Mutating a two-helix minibinder against an Agrobacterium integrase

The target is an integrase from Agrobacterium, possibly a single domain of it. Its site is a mostly helical surface where hydrophobic patches lie among many arginines and lysines. All structures and binding changes here come from a computational model judging predicted interfaces, and none is measured.

Target sequence: MGKIPKRDNVYYEGRLKRDNQAVYEDYKAGRYPTLHDALIASGLKKRRTRLNEMKNAWLKSSASERRDFIDWLKRSAGTVAPGVSRLAFNSDHHLEPWAKERIQKILTSRGIDARSIRDQIGMAAKDTSLESALRGSRILRQSVREKIEQWLASQP

Starting binder, 92 residues: SDKEEELRKLRKEERELSRELDELEREFTEFMNEIYRTDVRLTRAEGGGSDEEIREMREFVDNQIANFNREMEQERREMHEMFREMMEEVES

Predicted structure:
Amino acid sequence: MGKIPKRDNVYYEGRLKRDNQAVYEDYKAGRYPTLHDALIASGLKKRRTRLNEMKNAWLKSSASERRDFIDWLKRSAGTVAPGVSRLAFNSDHHLEPWAKERIQKILTSRGIDARSIRDQIGMAAKDTSLESALRGSRILRQSVREKIEQWLASQP
Amino acid sequence: SDKEEELRKLRKEERELSRELDELEREFTEFMNEIYRTDVRLTRAEGGGSDEEIREMREFVDNQIANFNREMEQERREMHEMFREMMEEVES
């Protein structure tokens, strides 16, 4: 990697104005003794304000609202968005990874297998398409997809 | 001398801002751990809370803390470079 070029006050002042106008205004008003104080403070102040806003909202939240927020956070790690029924199947009709994982966890925790799900949703005993979809990319027919969505939505 | 006084002020400001970064990291960590504890409490009240579910939430929270700390490390590096440049200007 090459040497980082030096930056001058024009560059840093422009960055401050663009990135945090409130601190820029305070700097121009003389509230910060130097430009570098203002630049550092702009990042810290912005992050501290945002963190404080989140903490205040959390403190004022009900247990239900905190549950909703936590569910949203878990979905941000690649599962589902908070408070909206999540489609278990993508636009190509493949079972989503999150849905596969949840189904597997339910089966394991209850000591059952996919046959129990087939019975609950009314699939024929010989129809192994659910097992194939759980293991791979098997596409399920629309009626089965709808029943799996309903079954998942009814689980605790 | 005027140069020595200015350098001393710059070093003091650098230390103070470094402490502010440390405090922000600690406060974020504390907030994320509060969220974790609340999730465990609510999940167990709902009849869930398998070891795997708790571990997954712990892992998520730890990743968020690590990501935040990584961002703070980048800001700390930018801060030190900025102070280095200013001190070089004073000495020149």

Each variant is compared with the parent sequence, the best design so far, and its mutations carry forward only if it improves on that parent.

The first variant combines L10V in helix 1 with E56T in helix 2, where neither original residue keeps contact with the target. Variant and parent are predicted to bind the same. The pose shifts, but the replacements make no lasting contacts either, which probably explains the tolerance.

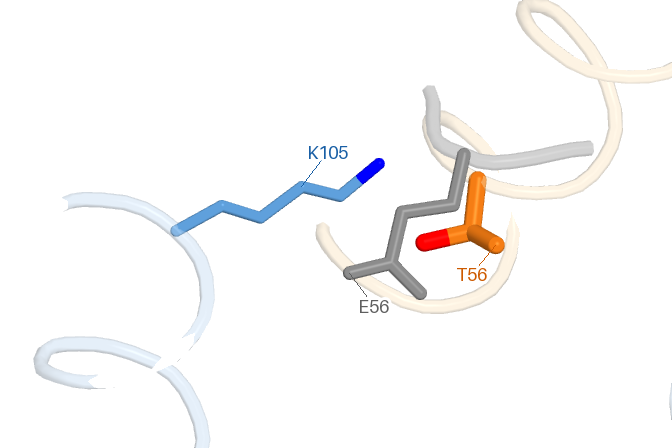
E56T near target Lys105, with the old side chain gray, the new one orange and target residues blue. In every panel, a dashed line is a polar contact in that particular model; the text follows the consensus of the predictions, so the two can differ.

M57F and F60I alter helix 2, where Met57 lies against target Lys74 and Phe60 against Leu73 and Ala77. If you make both, predicted binding goes up, and they join the parent sequence. Phe57 reaches target Ile70, Leu73 and Lys74, while Ile60 meets Lys74 and Ala77. The ring at 57 seems to cover this patch more fully, though the credit belongs to the pair.

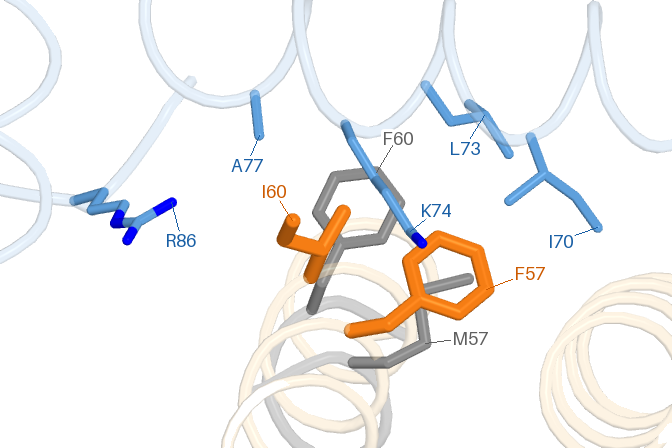
M57F and F60I with target Ile70, Leu73, Lys74 and Ala77.

Next come E59R and Q64N, at helix 2 positions without a regular target partner. The result is modelled as binding just as tightly as the parent. Neither new side chain engages the target, so there is probably little to gain or lose.

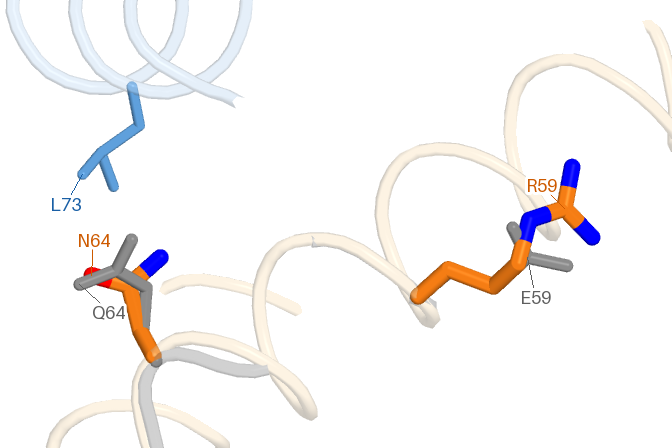
E59R and Q64N with target Leu73.

N67A replaces a helix 2 asparagine that grazes target Val84 and Ser85. Should it be adopted, the target is expected to be held equally tightly. Ala67 loses touch with that loop and the pose moves, suggesting the contact contributes little.

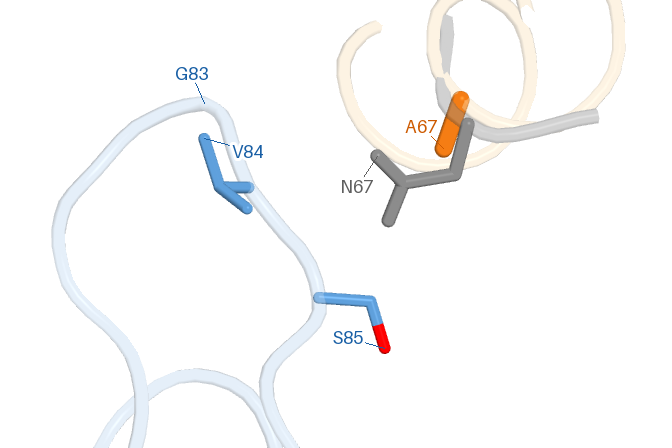
N67A beside target Gly83, Val84 and Ser85.

E13S and F31L are both in helix 1. Glu13 sits near the like charge of target Asp37, and Phe31 rests on Met54, Lys55 and Trp58. Against the parent, this variant is predicted to bind tighter, and both mutations are kept. Ser13 touches target Pro33, and Leu31 retains all three neighbours. Relief of repulsion or a better fit at 31 could be responsible.

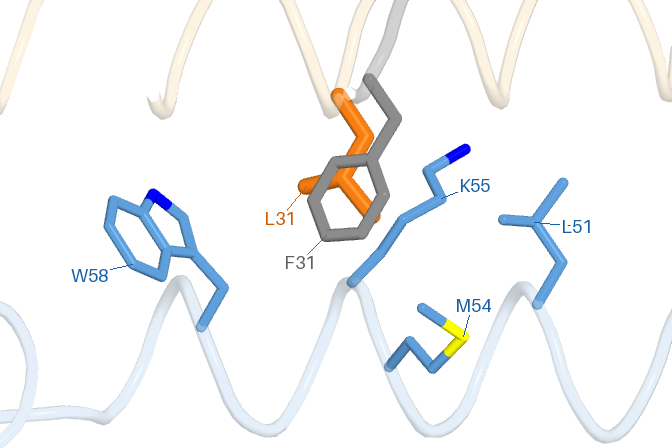
F31L among target Leu51, Met54, Lys55 and Trp58.

E34D shortens a helix 1 glutamate that only brushes target Trp58. Make this mutation and computed binding stays put. Asp34 forms a hydrogen bond to Trp58, which may merely replace one to water.

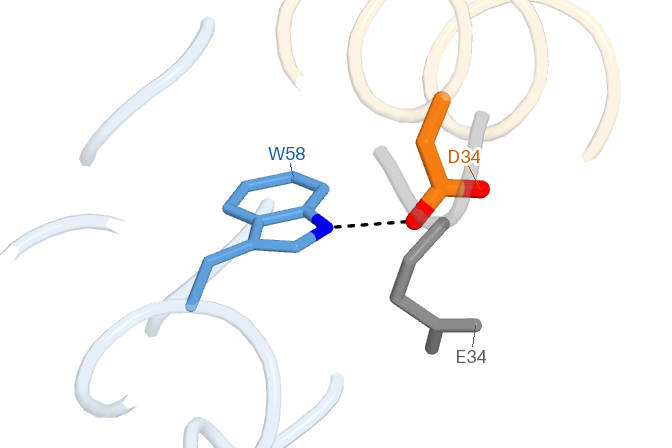
E34D beside target Trp58.

L24K and L42S replace two helix 1 leucines, the first lying along target Arg47 and Arg48, the second along Arg67. The result is a far looser binder in the model. The pose changes, with Lys24 against target Leu51 and Ser42 hardly reaching Arg67. Leucine can pack on an arginine's hydrocarbon stem, so lost packing and an added positive charge near basic residues are both plausible costs.

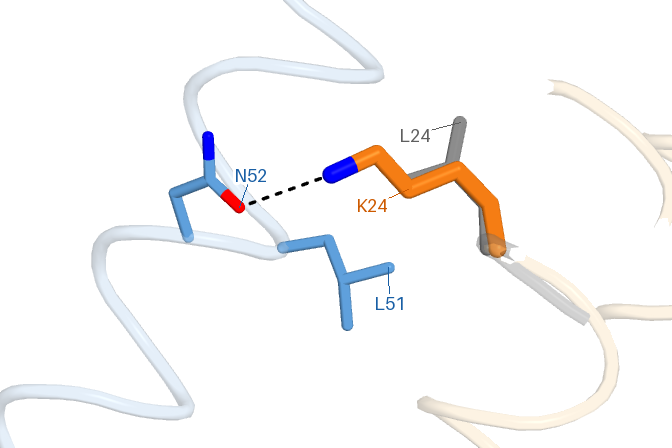
L24K with target Leu51 and Asn52.

K9Q and L31Q change Lys9, which touches target Pro33, and Leu31, on the Met54, Lys55 and Trp58 patch. With these helix 1 mutations, the target is expected to be held more weakly. In a shifted pose, Gln9 has no stable partner and Gln31 loses Trp58. A polar amide probably suits that greasy patch poorly, although K9Q may contribute.

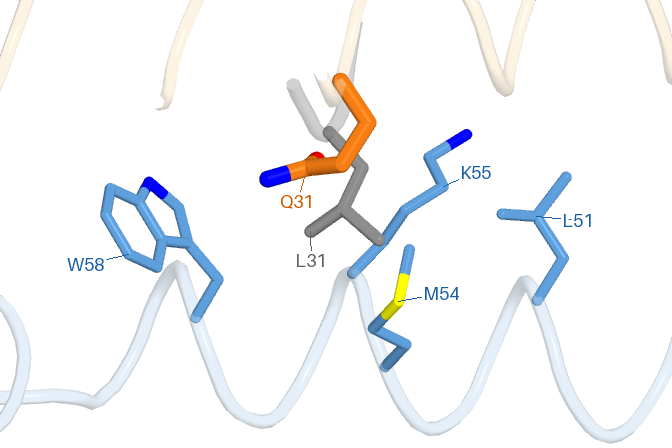
L31Q among target Leu51, Met54, Lys55 and Trp58.

S13R puts a long cation in place of the serine touching target Pro33. Predicted binding matches the parent's. Arg13 makes a salt bridge with target Asp37, but some packing elsewhere disappears, perhaps cancelling any benefit.

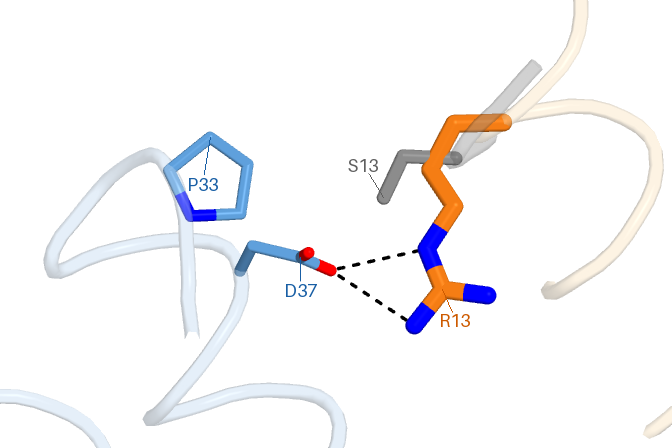
S13R with target Pro33 and Asp37.

L10I and L24A alter Leu10, now against target Pro33, and Leu24, on Arg47 and Arg48. If you make them, predicted binding drops sharply. The binder repositions, Ile10 loses contact and Ala24 only skims target Leu51. Since position 10 tolerates valine in an earlier parent, losing the bulk of Leu24 is the likelier cause.

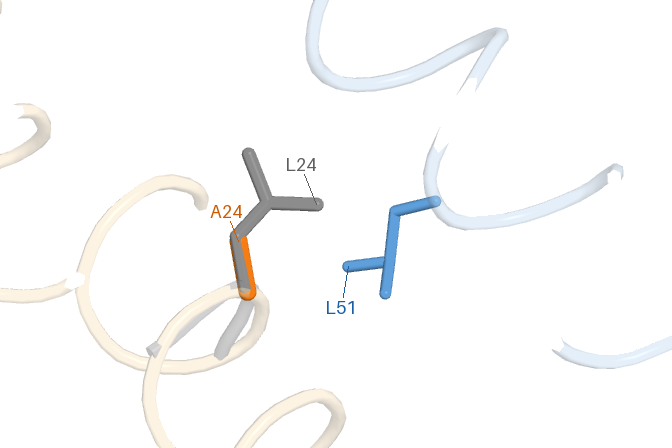
L24A near target Leu51.

L24E changes that leucine again, alongside D39H farther along helix 1, where Asp39 forms salt bridges with target Arg67 and Lys74 and touches Ile70. This gives a looser predicted binder than the parent. The pose shifts, and Glu24 pairs with target Arg47 while lying against Arg48. His39 keeps only Ile70, so the new salt bridge may not repay the two lost.

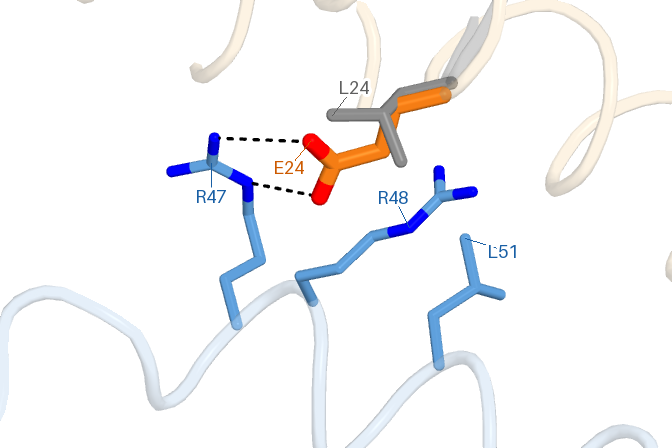
L24E with target Arg47, Arg48 and Leu51.

E46G replaces a helix 1 glutamate paired with target Arg67, and F57I replaces the ring spanning Ile70, Leu73 and Lys74. Should both be adopted, the modelled hold on the target is far weaker. Gly46 makes no lasting contact and Ile57 reaches only Lys74. The missing salt bridge, reduced packing and glycine's poor helix propensity could all contribute.

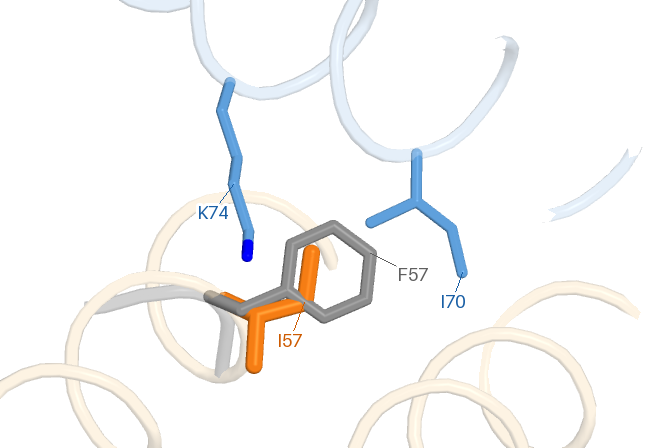
F57I with target Ile70 and Lys74.

E27T acts alone on a helix 1 glutamate that bridges target Arg48 and Lys55. Compared with the parent, the variant is predicted to bind far more weakly. Thr27 touches target Leu51, but it is short and neutral and replaces neither salt bridge. This is the clearest evidence that charge pairing matters here.

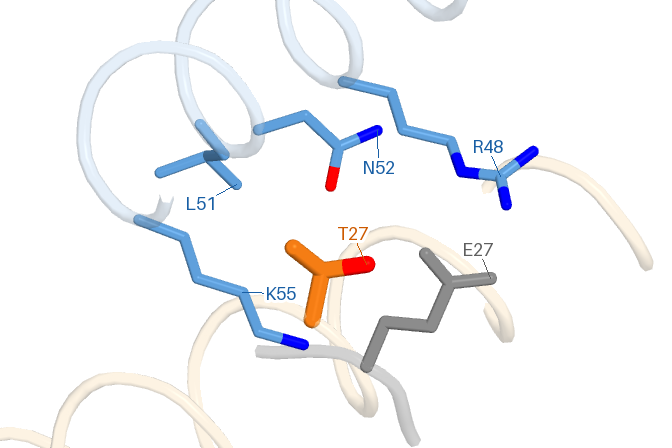
E27T among target Arg48, Leu51, Asn52 and Lys55.

E71W and M72Q change two helix 2 residues at target Arg47, with Glu71 supplying a salt bridge and Met72 packing. With both made, computed binding goes down. Trp71 now supplies the packing and Gln72 a hydrogen bond, apparently a poor exchange for an arrangement that offsets the arginine's charge.

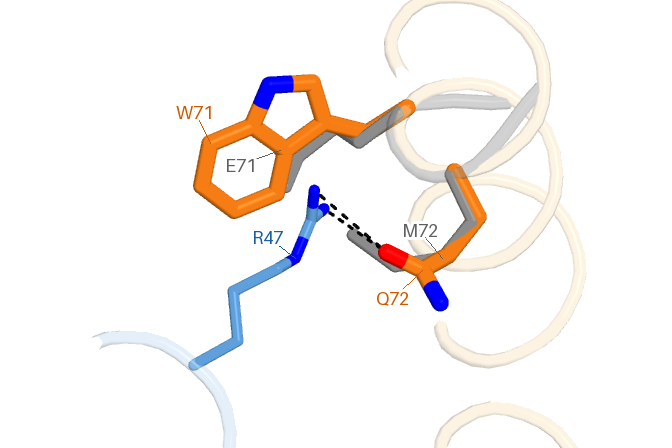
E71W and M72Q around target Arg47.

S13T and D39Y replace the serine on target Pro33 and the aspartate between Arg67 and Lys74. The resulting binder is predicted to be looser than the parent. Thr13 scarcely meets Pro33, while Tyr39 touches Ile70 without either salt bridge, and nearby binder residues lose packing. Both variants lacking Asp39 fare worse, which points to its charge, though neither isolates it.

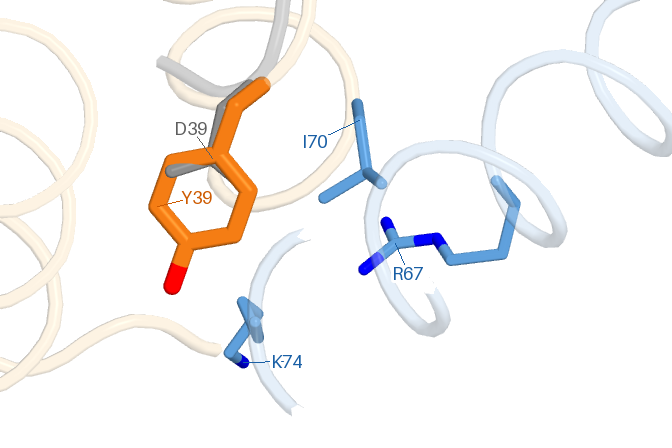
D39Y with target Arg67, Ile70 and Lys74.

L17P puts proline into helix 1, where Leu17 contacts target Ile40, Ala41 and Leu44. With it, the target is expected to be held more tightly, and it enters the parent sequence. The pose shifts so that Pro17 lies against target Tyr11 and Tyr12, while binder Ser13 hydrogen bonds to Asn9 and the backbone of Tyr11. Proline usually strains a helix, but its ring packs well on aromatics, and the new contacts may outweigh that cost.

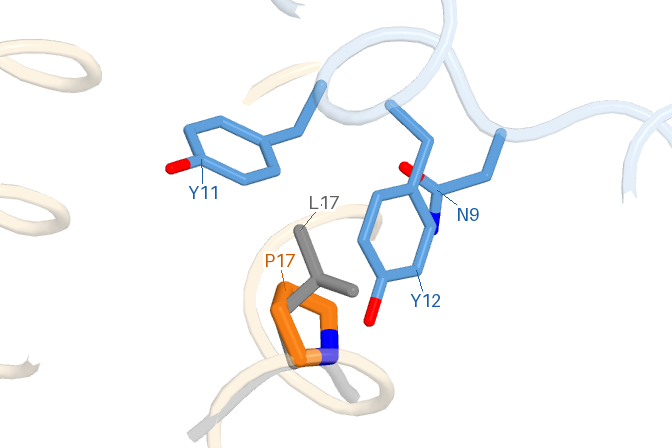
L17P with target Asn9, Tyr11 and Tyr12.

L10I and E71R change a leucine now grazing target Val10 and the glutamate paired with Arg47. Variant and parent bind about the same in the model. Ile10 remains marginal, and Arg71 puts a positive charge beside Arg47. The contacts do not explain why this is tolerated, but it cautions against blaming the E71W and M72Q result on the lost salt bridge alone.

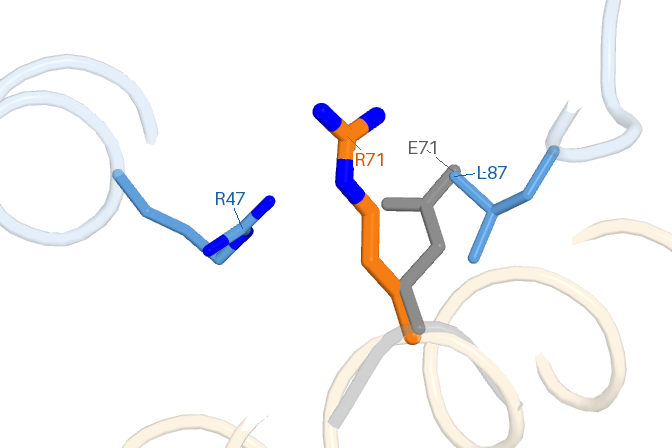
E71R with target Arg47 and Leu87.

The best design carries E13S, L17P, F31L, M57F and F60I. It is predicted to bind far better than the start, with a confidently modelled interface.

Final sequence: SDKEEELRKLRKSEREPSRELDELEREFTELMNEIYRTDVRLTRAEGGGSDEEIREFREIVDNQIANFNREMEQERREMHEMFREMMEEVES

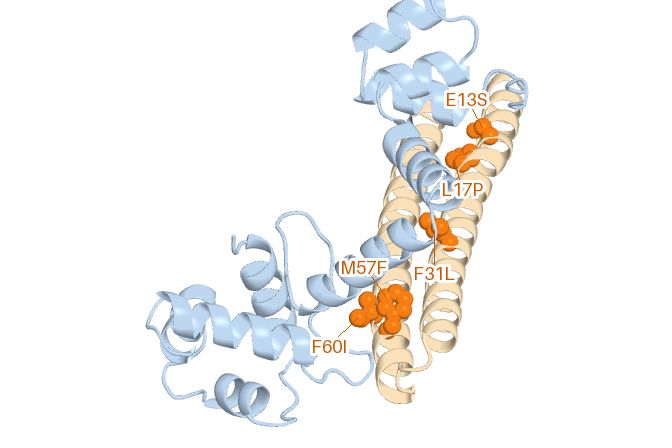
The final complex, with the target pale blue, the binder pale orange and mutated side chains as orange spheres.

The predictions favor acidic residues on helix 1 facing the target's basic ones. Binder Glu27, between Arg48 and Lys55, has the most direct support. Paired mutations also argue for Asp39 at Arg67 and Lys74, and possibly Glu46 at Arg67. Among these charges the models favor hydrophobic packing, with binder Leu24 along Arg48, Leu31 on Met54 and Trp58, and an aromatic Phe57 with Ile60 over the stretch from Ile70 to Ala77. At the other end, a small polar Ser13 and Pro17 suit the target's Asn9 to Tyr12 segment in the final pose.

The changes to avoid, by these predictions, are removing the acids at 27 and 39, making 24 small or charged, making 31 polar and shrinking 57, although most were tested alongside a second mutation. Binder positions 10, 34, 56, 59, 64, 67 and 71 each accept at least one substitution with little effect, and an extra hydrogen bond or salt bridge does not by itself ensure tighter predicted binding.